Variants of a minibinder against a Nocardia pyridoxamine 5'-phosphate oxidase domain protein

The target is a Nocardia protein containing a putative pyridoxamine 5'-phosphate oxidase domain; the sequence may cover just one domain.

Target sequence: MNPEVKTDELARVIADYDLAHLITVGDNSLPRVVPVHPVPHSGRLHVPAPGSHTRDNVAARPAVSLVWAPREPTGYSLIVDGLGTLEDDQLVIAPTRAILHRVAAPGQVAAEGECGNDCRVIPL

The site is a stretch of beta strands with flanking loops, and the binder has 69 residues in three helices.

Starting binder: QNNKNGLSDRKIILIIAVASIAYARRAAAAGGDPELERSARAAYERGLRFAENDPELRRILESLIESAQ

In silico complex, binder last:
Amino acid sequence: MNPEVKTDELARVIADYDLAHLITVGDNSLPRVVPVHPVPHSGRLHVPAPGSHTRDNVAARPAVSLVWAPREPTGYSLIVDGLGTLEDDQLVIAPTRAILHRVAAPGQVAAEGECGNDCRVIPL
Amino acid sequence: QNNKNGLSDRKIILIIAVASIAYARRAAAAGGDPELERSARAAYERGLRFAENDPELRRILESLIESAQ
Repeated sequence: MNPEVKTDELARVIADYDLAHLITVGDNSLPRVVPVHPVPHSGRLHVPAPGSHTRDNVAARPAVSLVWAPREPTGYSLIVDGLGTLEDDQLVIAPTRAILHRVAAPGQVAAEGECGNDCRVIPL
Repeated sequence: QNNKNGLSDRKIILIIAVASIAYARRAAAAGGDPELERSARAAYERGLRFAENDPELRRILESLIESAQ
């Protein structure tokens, strides 16, 4: 499996979405959520000018998540888990997992052999 | 914590909360789109039901919503 090809696939998937939300974890174990536009580059995702609380969270706890909501309410969310590093005035995220996920509709019961949630792994 | 390709409850609540936040922001940018507002409320209510018997998940949900304000 070619990691360069997997990285290109994630970048192509991201182009189908608009705004991401970055989730970092604070000292009280509570999440901080901020809107971001991550830029794919050389297998990493770059978030320019992270705020001071986001920087503090990543410095203490580098595990982060990026979540793009679907364009249409019935579509897929894109979730990227990764490890963040602060480089100059950027947060650089090395992806460790990328998935497309759709939550089952309310009242929907999965038939035998069907997933109640639709999850698709994007190769990295 | 989930040790497989399946999603943990904490991850699911994050996804639900972000959907609510994103639809609310998109509705506001469009000048109050009723369909997006309904979708934001529906996602939030789904989150409440998902966290119904789990105070930590409820705390995480509410904290995400408040953090986005």

The target's strands present H21, I23, P31, V33, V67, I79 and H101, and one loop contributes A69 through P73. Binder helix 1 makes most of the contacts, helix 2 reaches target V103, and helix 3 lies along target L30 to V33.

All structures here are predicted, and every outcome rests on their computed interface scores, not on measurement. Each step edits the parent, meaning the best design so far, and is compared with it.

Step 1. V18Y with Y23I is predicted to be strongly deleterious. In the parent, V18 rests against target H21 and V67, and Y23 against target P73; the variant has no reliable placement. Tyrosine may crowd the valine's space, but the two edits cannot be separated. Neither is kept.

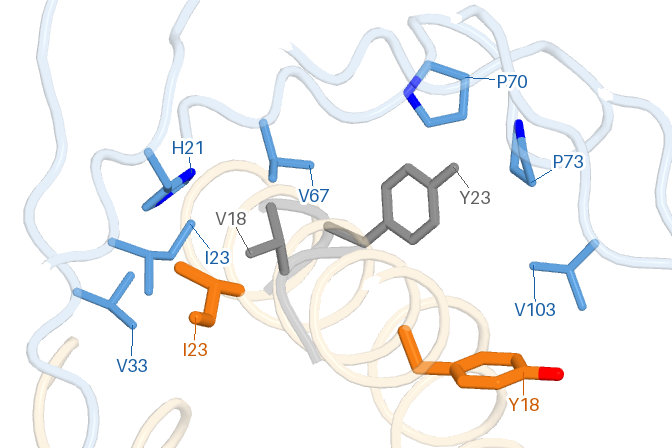
V18Y and Y23I overlaid on the parent's pose near target H21, V67 and P73, with old side chains gray, new ones orange and target residues blue. These views use one predicted model apiece and draw its polar contacts as dashes; only those that persist from model to model count as bonds in the text.

Step 2. I15W with R46W is expected to give a much weaker binder. Binder I15 contacts target I79 and H101, and R46 contacts target V103. With two bulky tryptophans, no dependable complex emerges to show which is responsible. The parent stays.

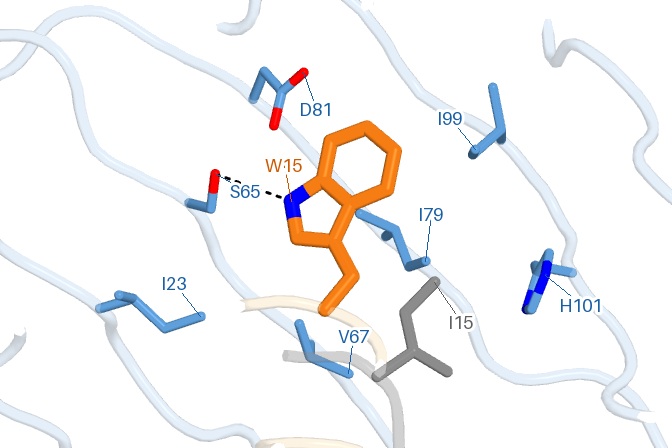
I15W among target V67, I79, I99 and H101.

Step 3. With L64F, the modelled interface deteriorates sharply. This helix 3 leucine sits against target P31 and V33, and replacing it leaves the binding mode uncertain. Phenylalanine is also hydrophobic, so the size and shape of its ring are the likely problem. Leucine stays.

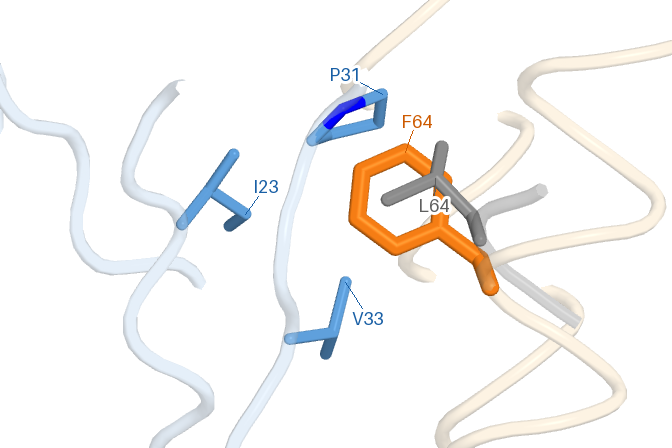
L64F overlaid on the parent's pose beside target I23, P31 and V33.

Step 4. R46E is predicted to be neutral. The helix 2 arginine leans on target V103, whereas glutamate only grazes it; binder S67 meanwhile gains contact with target V33. Tolerance of a charge reversal suggests that position 46 contributes little. The edit is not adopted.

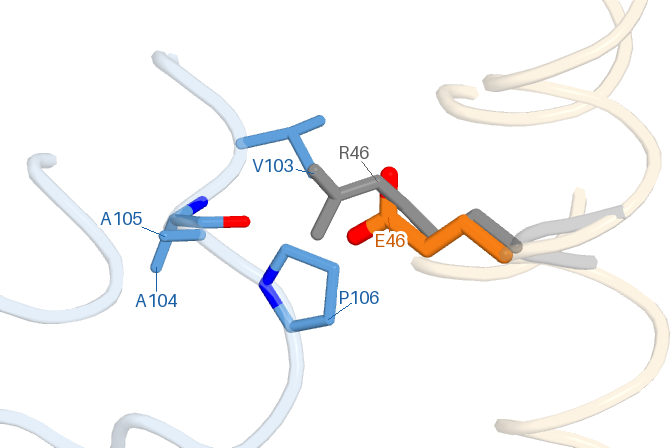
R46E near target V103 through P106.

Step 5. Y23F with L64Y is far inferior by the score. Binder Y23 meets target P73 and L64 meets target P31 and V33, but the variant cannot be placed reliably. An aromatic ring at 64 could explain this, as in step 3, though the lost hydroxyl at 23 may also matter. Both are dropped.

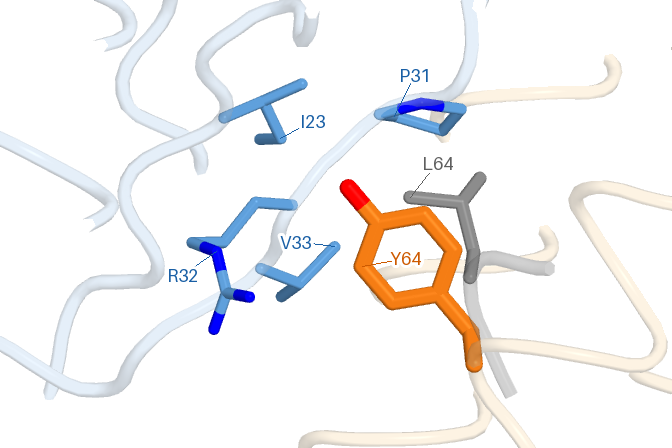
L64Y overlaid on the parent's pose near target I23, P31 and V33.

Step 6. With A22T, the modelled interface improves greatly. The helix 1 alanine scarcely reaches target H21 and A69; threonine hydrogen-bonds to the first and packs against the second. Its hydroxyl and methyl seem to suit a small, partly polar gap. Elsewhere, binder R26 gains a salt bridge to target D18, L14 reaches target V67, and S67 meets target V33. This variant becomes the parent.

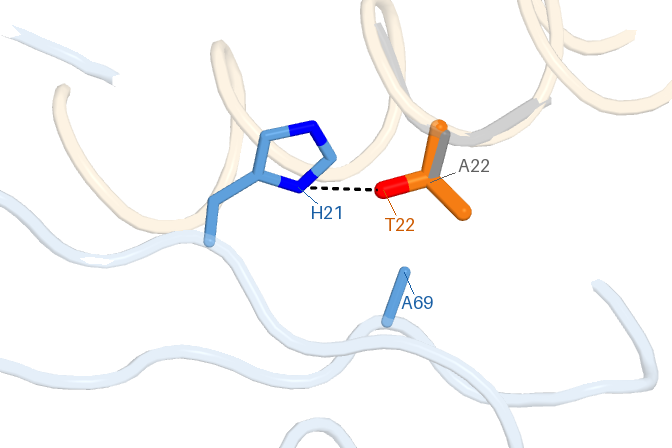
A22T with target H21 and A69.

Step 7. I15A with T22A is computed to be highly unfavorable. The edits remove the threonine that engages target H21 and A69 and shorten the side chain covering target I79 and H101. No trustworthy pose remains. Since the starting design has a defined pose with A22, the loss of I15 probably adds to the damage. The parent is retained.

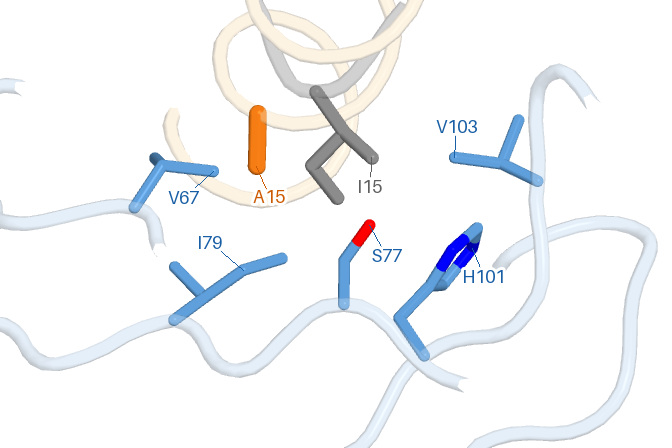
I15A facing target S77, I79 and H101.

Step 8. V18Y with R25V is expected to make a far weaker binder. Binder V18 fits against target H21 and V67, while R25 hydrogen-bonds to target H21 and touches P35. The variant's placement is unresolved. Crowding at 18, as suspected in step 1, and loss of the hydrogen bond are both plausible. Neither edit carries forward.

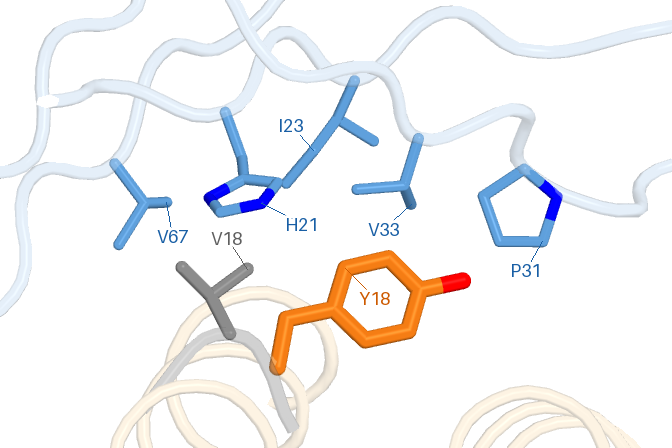
V18Y among target H21, I23, V33 and V67.

Step 9. A19R with R26W is predicted to be beneficial. Binder A19 only brushes target A69, but arginine lies along target P70 and hydrogen-bonds to S77 and the backbone of P73 and G75. At 26, a salt bridge to target D18 and a backbone hydrogen bond to P70 give way to tryptophan packing against target L19, P70 and R71. Binder Y23 also gains target A69. Arginine's reach and multiple donors appear well matched to this loop, although the credit cannot be divided. Both edits enter the parent.

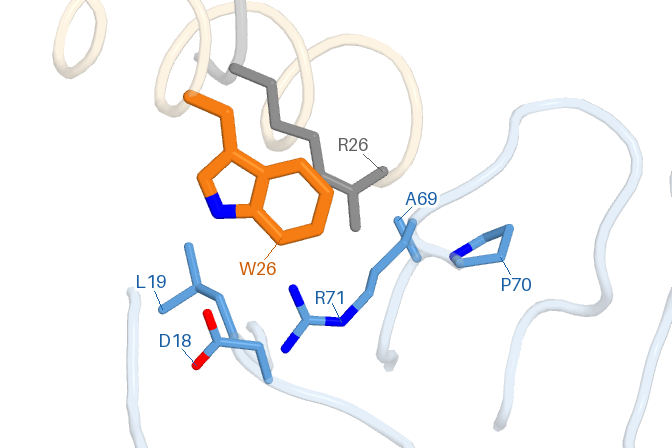
R26W beside target D18, L19, P70 and R71.

Step 10. L14R with R25I makes the modelled interface deteriorate severely. Binder L14 covers target I23 and V67, and R25 engages target H21 and P35; the variant lacks a credible pose. Placing a charge on a hydrophobic patch is likely costly, and isoleucine cannot replace the arginine's hydrogen bond. Both are discarded.

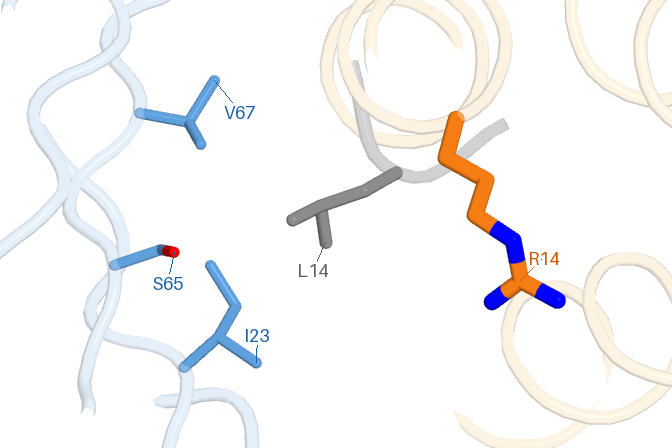
L14R overlaid on the parent's pose near target I23, S65 and V67.

Step 11. T22D with A68S is computed to be very unfavorable. In the parent, T22 engages target H21 and A69, and A68 touches target V33. Both edits make a packing position more polar, and aspartate may be hard to bury, but no reliable complex is available to check this. The parent stands.

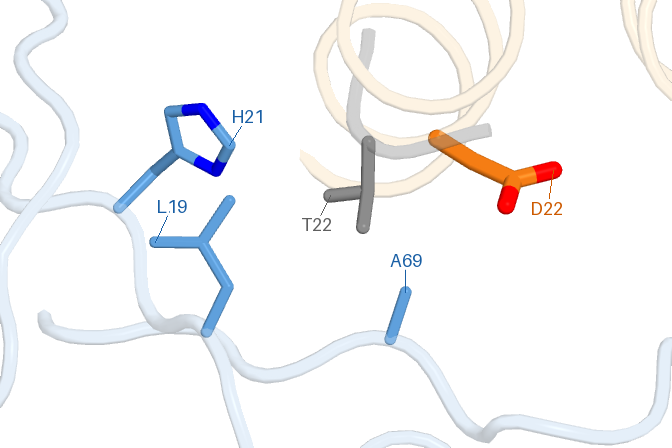
T22D overlaid on the parent's pose by target L19, H21 and A69.

Step 12. By the score, R19H with R25I is far inferior. Binder R19 bonds to target P73, G75 and S77, and R25 to target H21. The shorter replacements probably cannot reproduce these links, and the binder's position becomes uncertain. Both arginines stay.

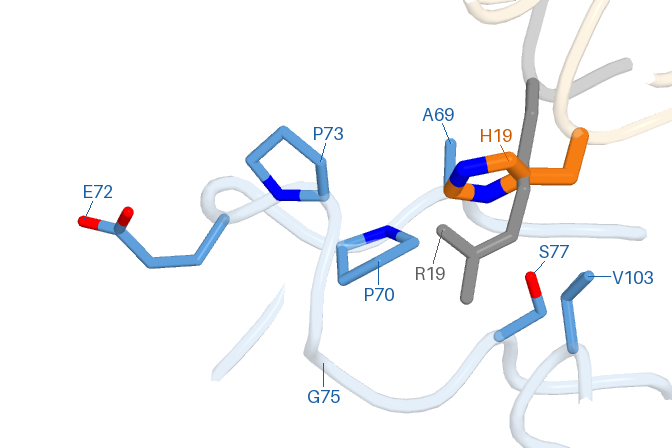
R19H overlaid on the parent's pose near target P70, P73, G75 and S77.

Step 13. S39A leaves the modelled interface essentially unchanged. Serine and alanine alike only skim target P73 from helix 2, so the hydroxyl seems dispensable. The parent keeps S39.

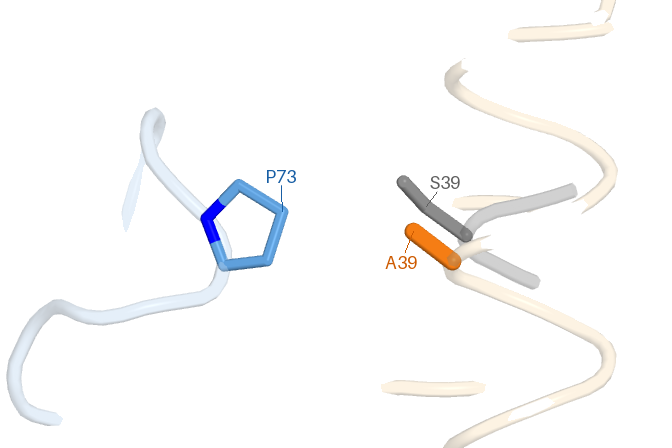
S39A next to target P73.

Step 14. R19I with T22D is predicted to be highly deleterious. Isoleucine cannot make the arginine's hydrogen bonds to target P73, G75 and S77, and aspartate puts a charge where threonine meets target H21 and A69. Either could account for the absence of a convincing pose. Neither is kept.

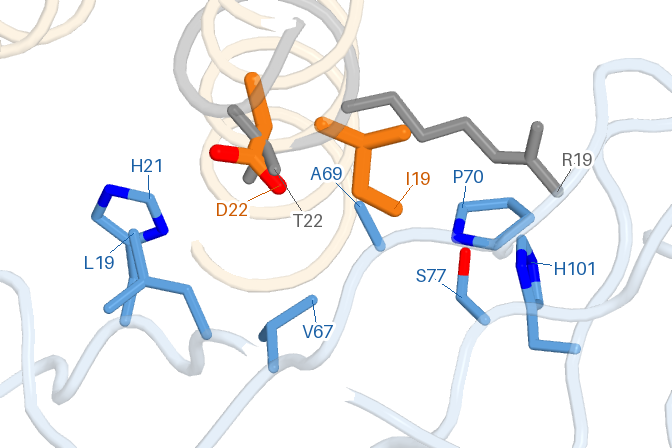
R19I and T22D with target H21, A69, P70 and S77.

Step 15. K11Q with I16L is expected to give a stronger binder. Binder K11 hydrogen-bonds to target S65 and forms a salt bridge with D81; glutamine instead hydrogen-bonds to target D81 and lies against I79. Position 16 hardly reaches target V103 with either side chain. Binder Y23 and S39 gain contact with target P73, and L64 with target V33, while L14 loses target V67 and W26 loses target L19 and P70. A neutral amide may suit the edge of a hydrophobic patch, but neither edit is tested alone. Both join the parent.

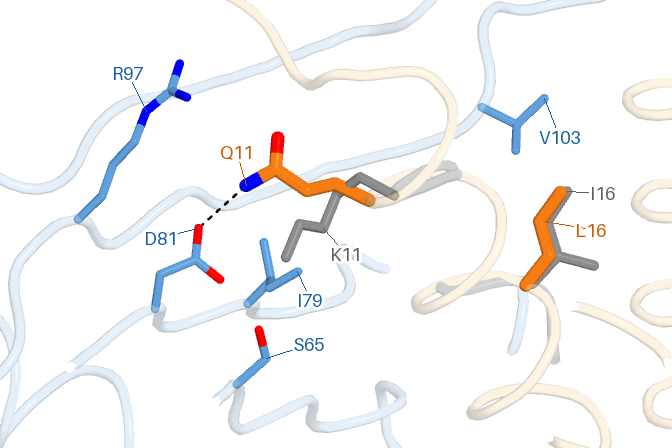
K11Q and I16L with target S65, I79, D81 and V103.

Step 16. S63L is computed to be neutral. Serine touches target P31, and leucine extends to target L30 as well. Binder L14 and W26 regain some packing and S67 bonds to the target P31 backbone, but L64 loses target V33. The added contacts bring no clear benefit, and serine stays.

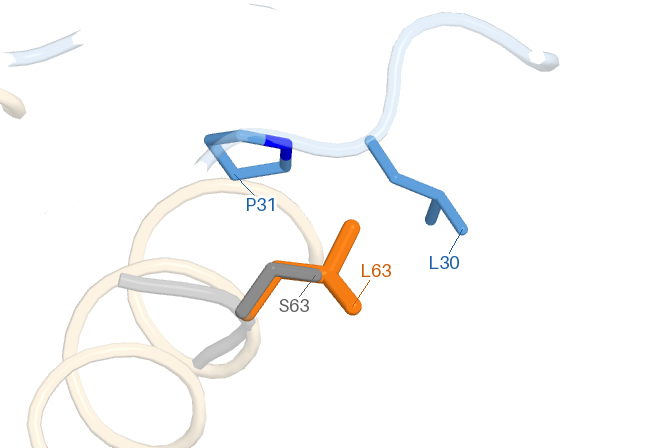
S63L beside target L30 and P31.

Step 17. With R19A and L64I, the modelled interface deteriorates greatly. Alanine gives up target P70, P73, G75 and S77 for a glancing contact with A69. Isoleucine keeps target P31 and V33 but loses I23. The binder shifts, and its S67 no longer bonds to the target V33 backbone. The lost arginine network is a likely cause, though L64I may contribute. Both are dropped.

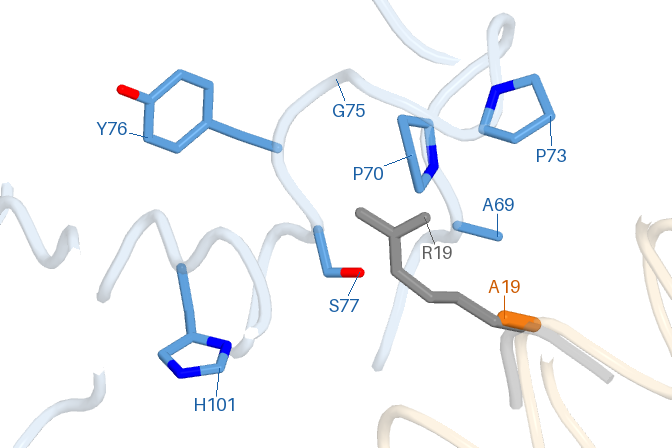
R19A near target A69, P70, P73, G75 and S77.

Step 18. L64W is expected to yield a much weaker binder. Leucine contacts target I23, P31 and V33, and tryptophan keeps only the last two. Packing is also lost between binder Q11, S63 and S67 and target I79, P31 and V33, respectively. Together with steps 3 and 5, this suggests a space poorly shaped for aromatic rings. Leucine is retained.

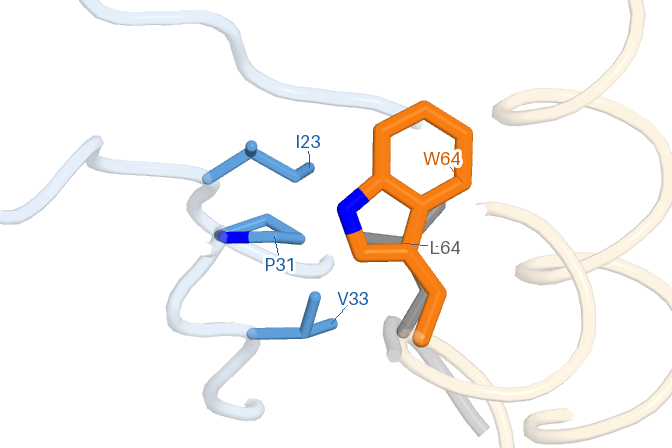
L64W against target I23, P31 and V33.

Step 19. L14V with I15W is inferior by the score. Valine preserves the contact with target I23. Tryptophan keeps target I79 and H101, trades packing against S77 for a hydrogen bond, and adds R102 and V103. However, binder Q11 loses target I79, and R19 loses target P70 and G75, so the larger ring may disturb its neighbours. Neither edit is isolated or adopted.

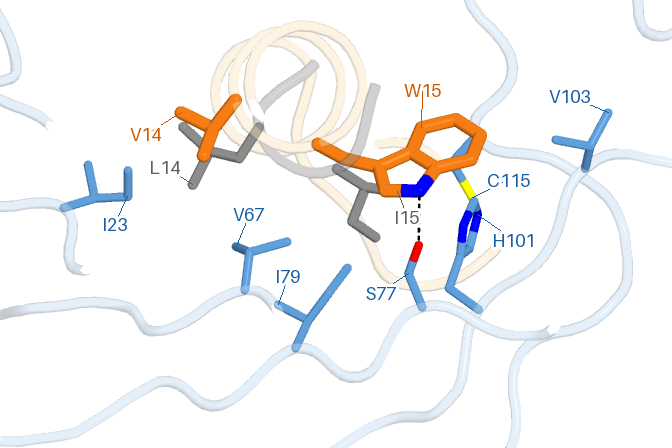
I15W and L14V with target I23, S77, I79, H101 and V103.

The best design is the step 15 variant, carrying K11Q, I16L, A19R, A22T and R26W. It is far superior to the start by the score, and its interface is predicted with confidence.

Final binder: QNNKNGLSDRQIILILAVRSITYARWAAAAGGDPELERSARAAYERGLRFAENDPELRRILESLIESAQ

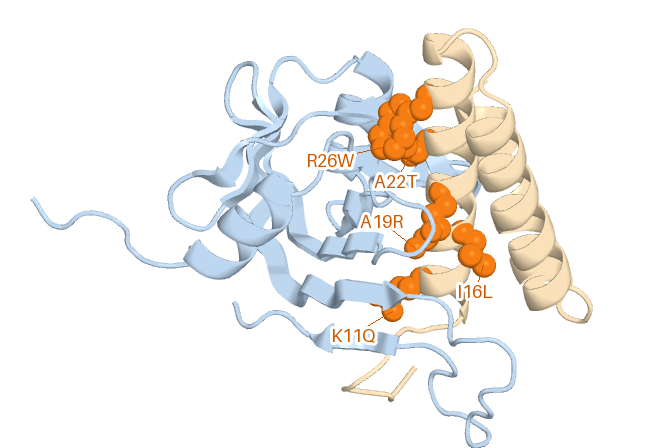
The final complex, with the target pale blue, the binder pale orange and side chains that differ from the start as orange spheres.

The predictions favor a helix 1 that lays aliphatic side chains across the target's strands: L14 on target I23, I15 on target I79 and H101, and V18 on target H21 and V67. Threonine at 22, beside target A69, is the one gain traced to a single edit, although its hydrogen bond to target H21 is absent from the final model. Around this core, the favored design has long polar side chains: R19 for the target loop backbone and S77, R25 for target H21, and Q11 for target D81, with W26 resting on target R71. Support for these comes from paired edits.

On helix 3, the predictions favor leucine at 64, against target I23, P31 and V33. Binder positions 39, 46 and 63 tolerate the substitutions tried. The clearest thing to avoid is an aromatic residue at 64. Paired edits also argue against large rings at 15 and 18, alanine at 15, arginine at 14, aspartate at 22, and shorter replacements for R19 or R25.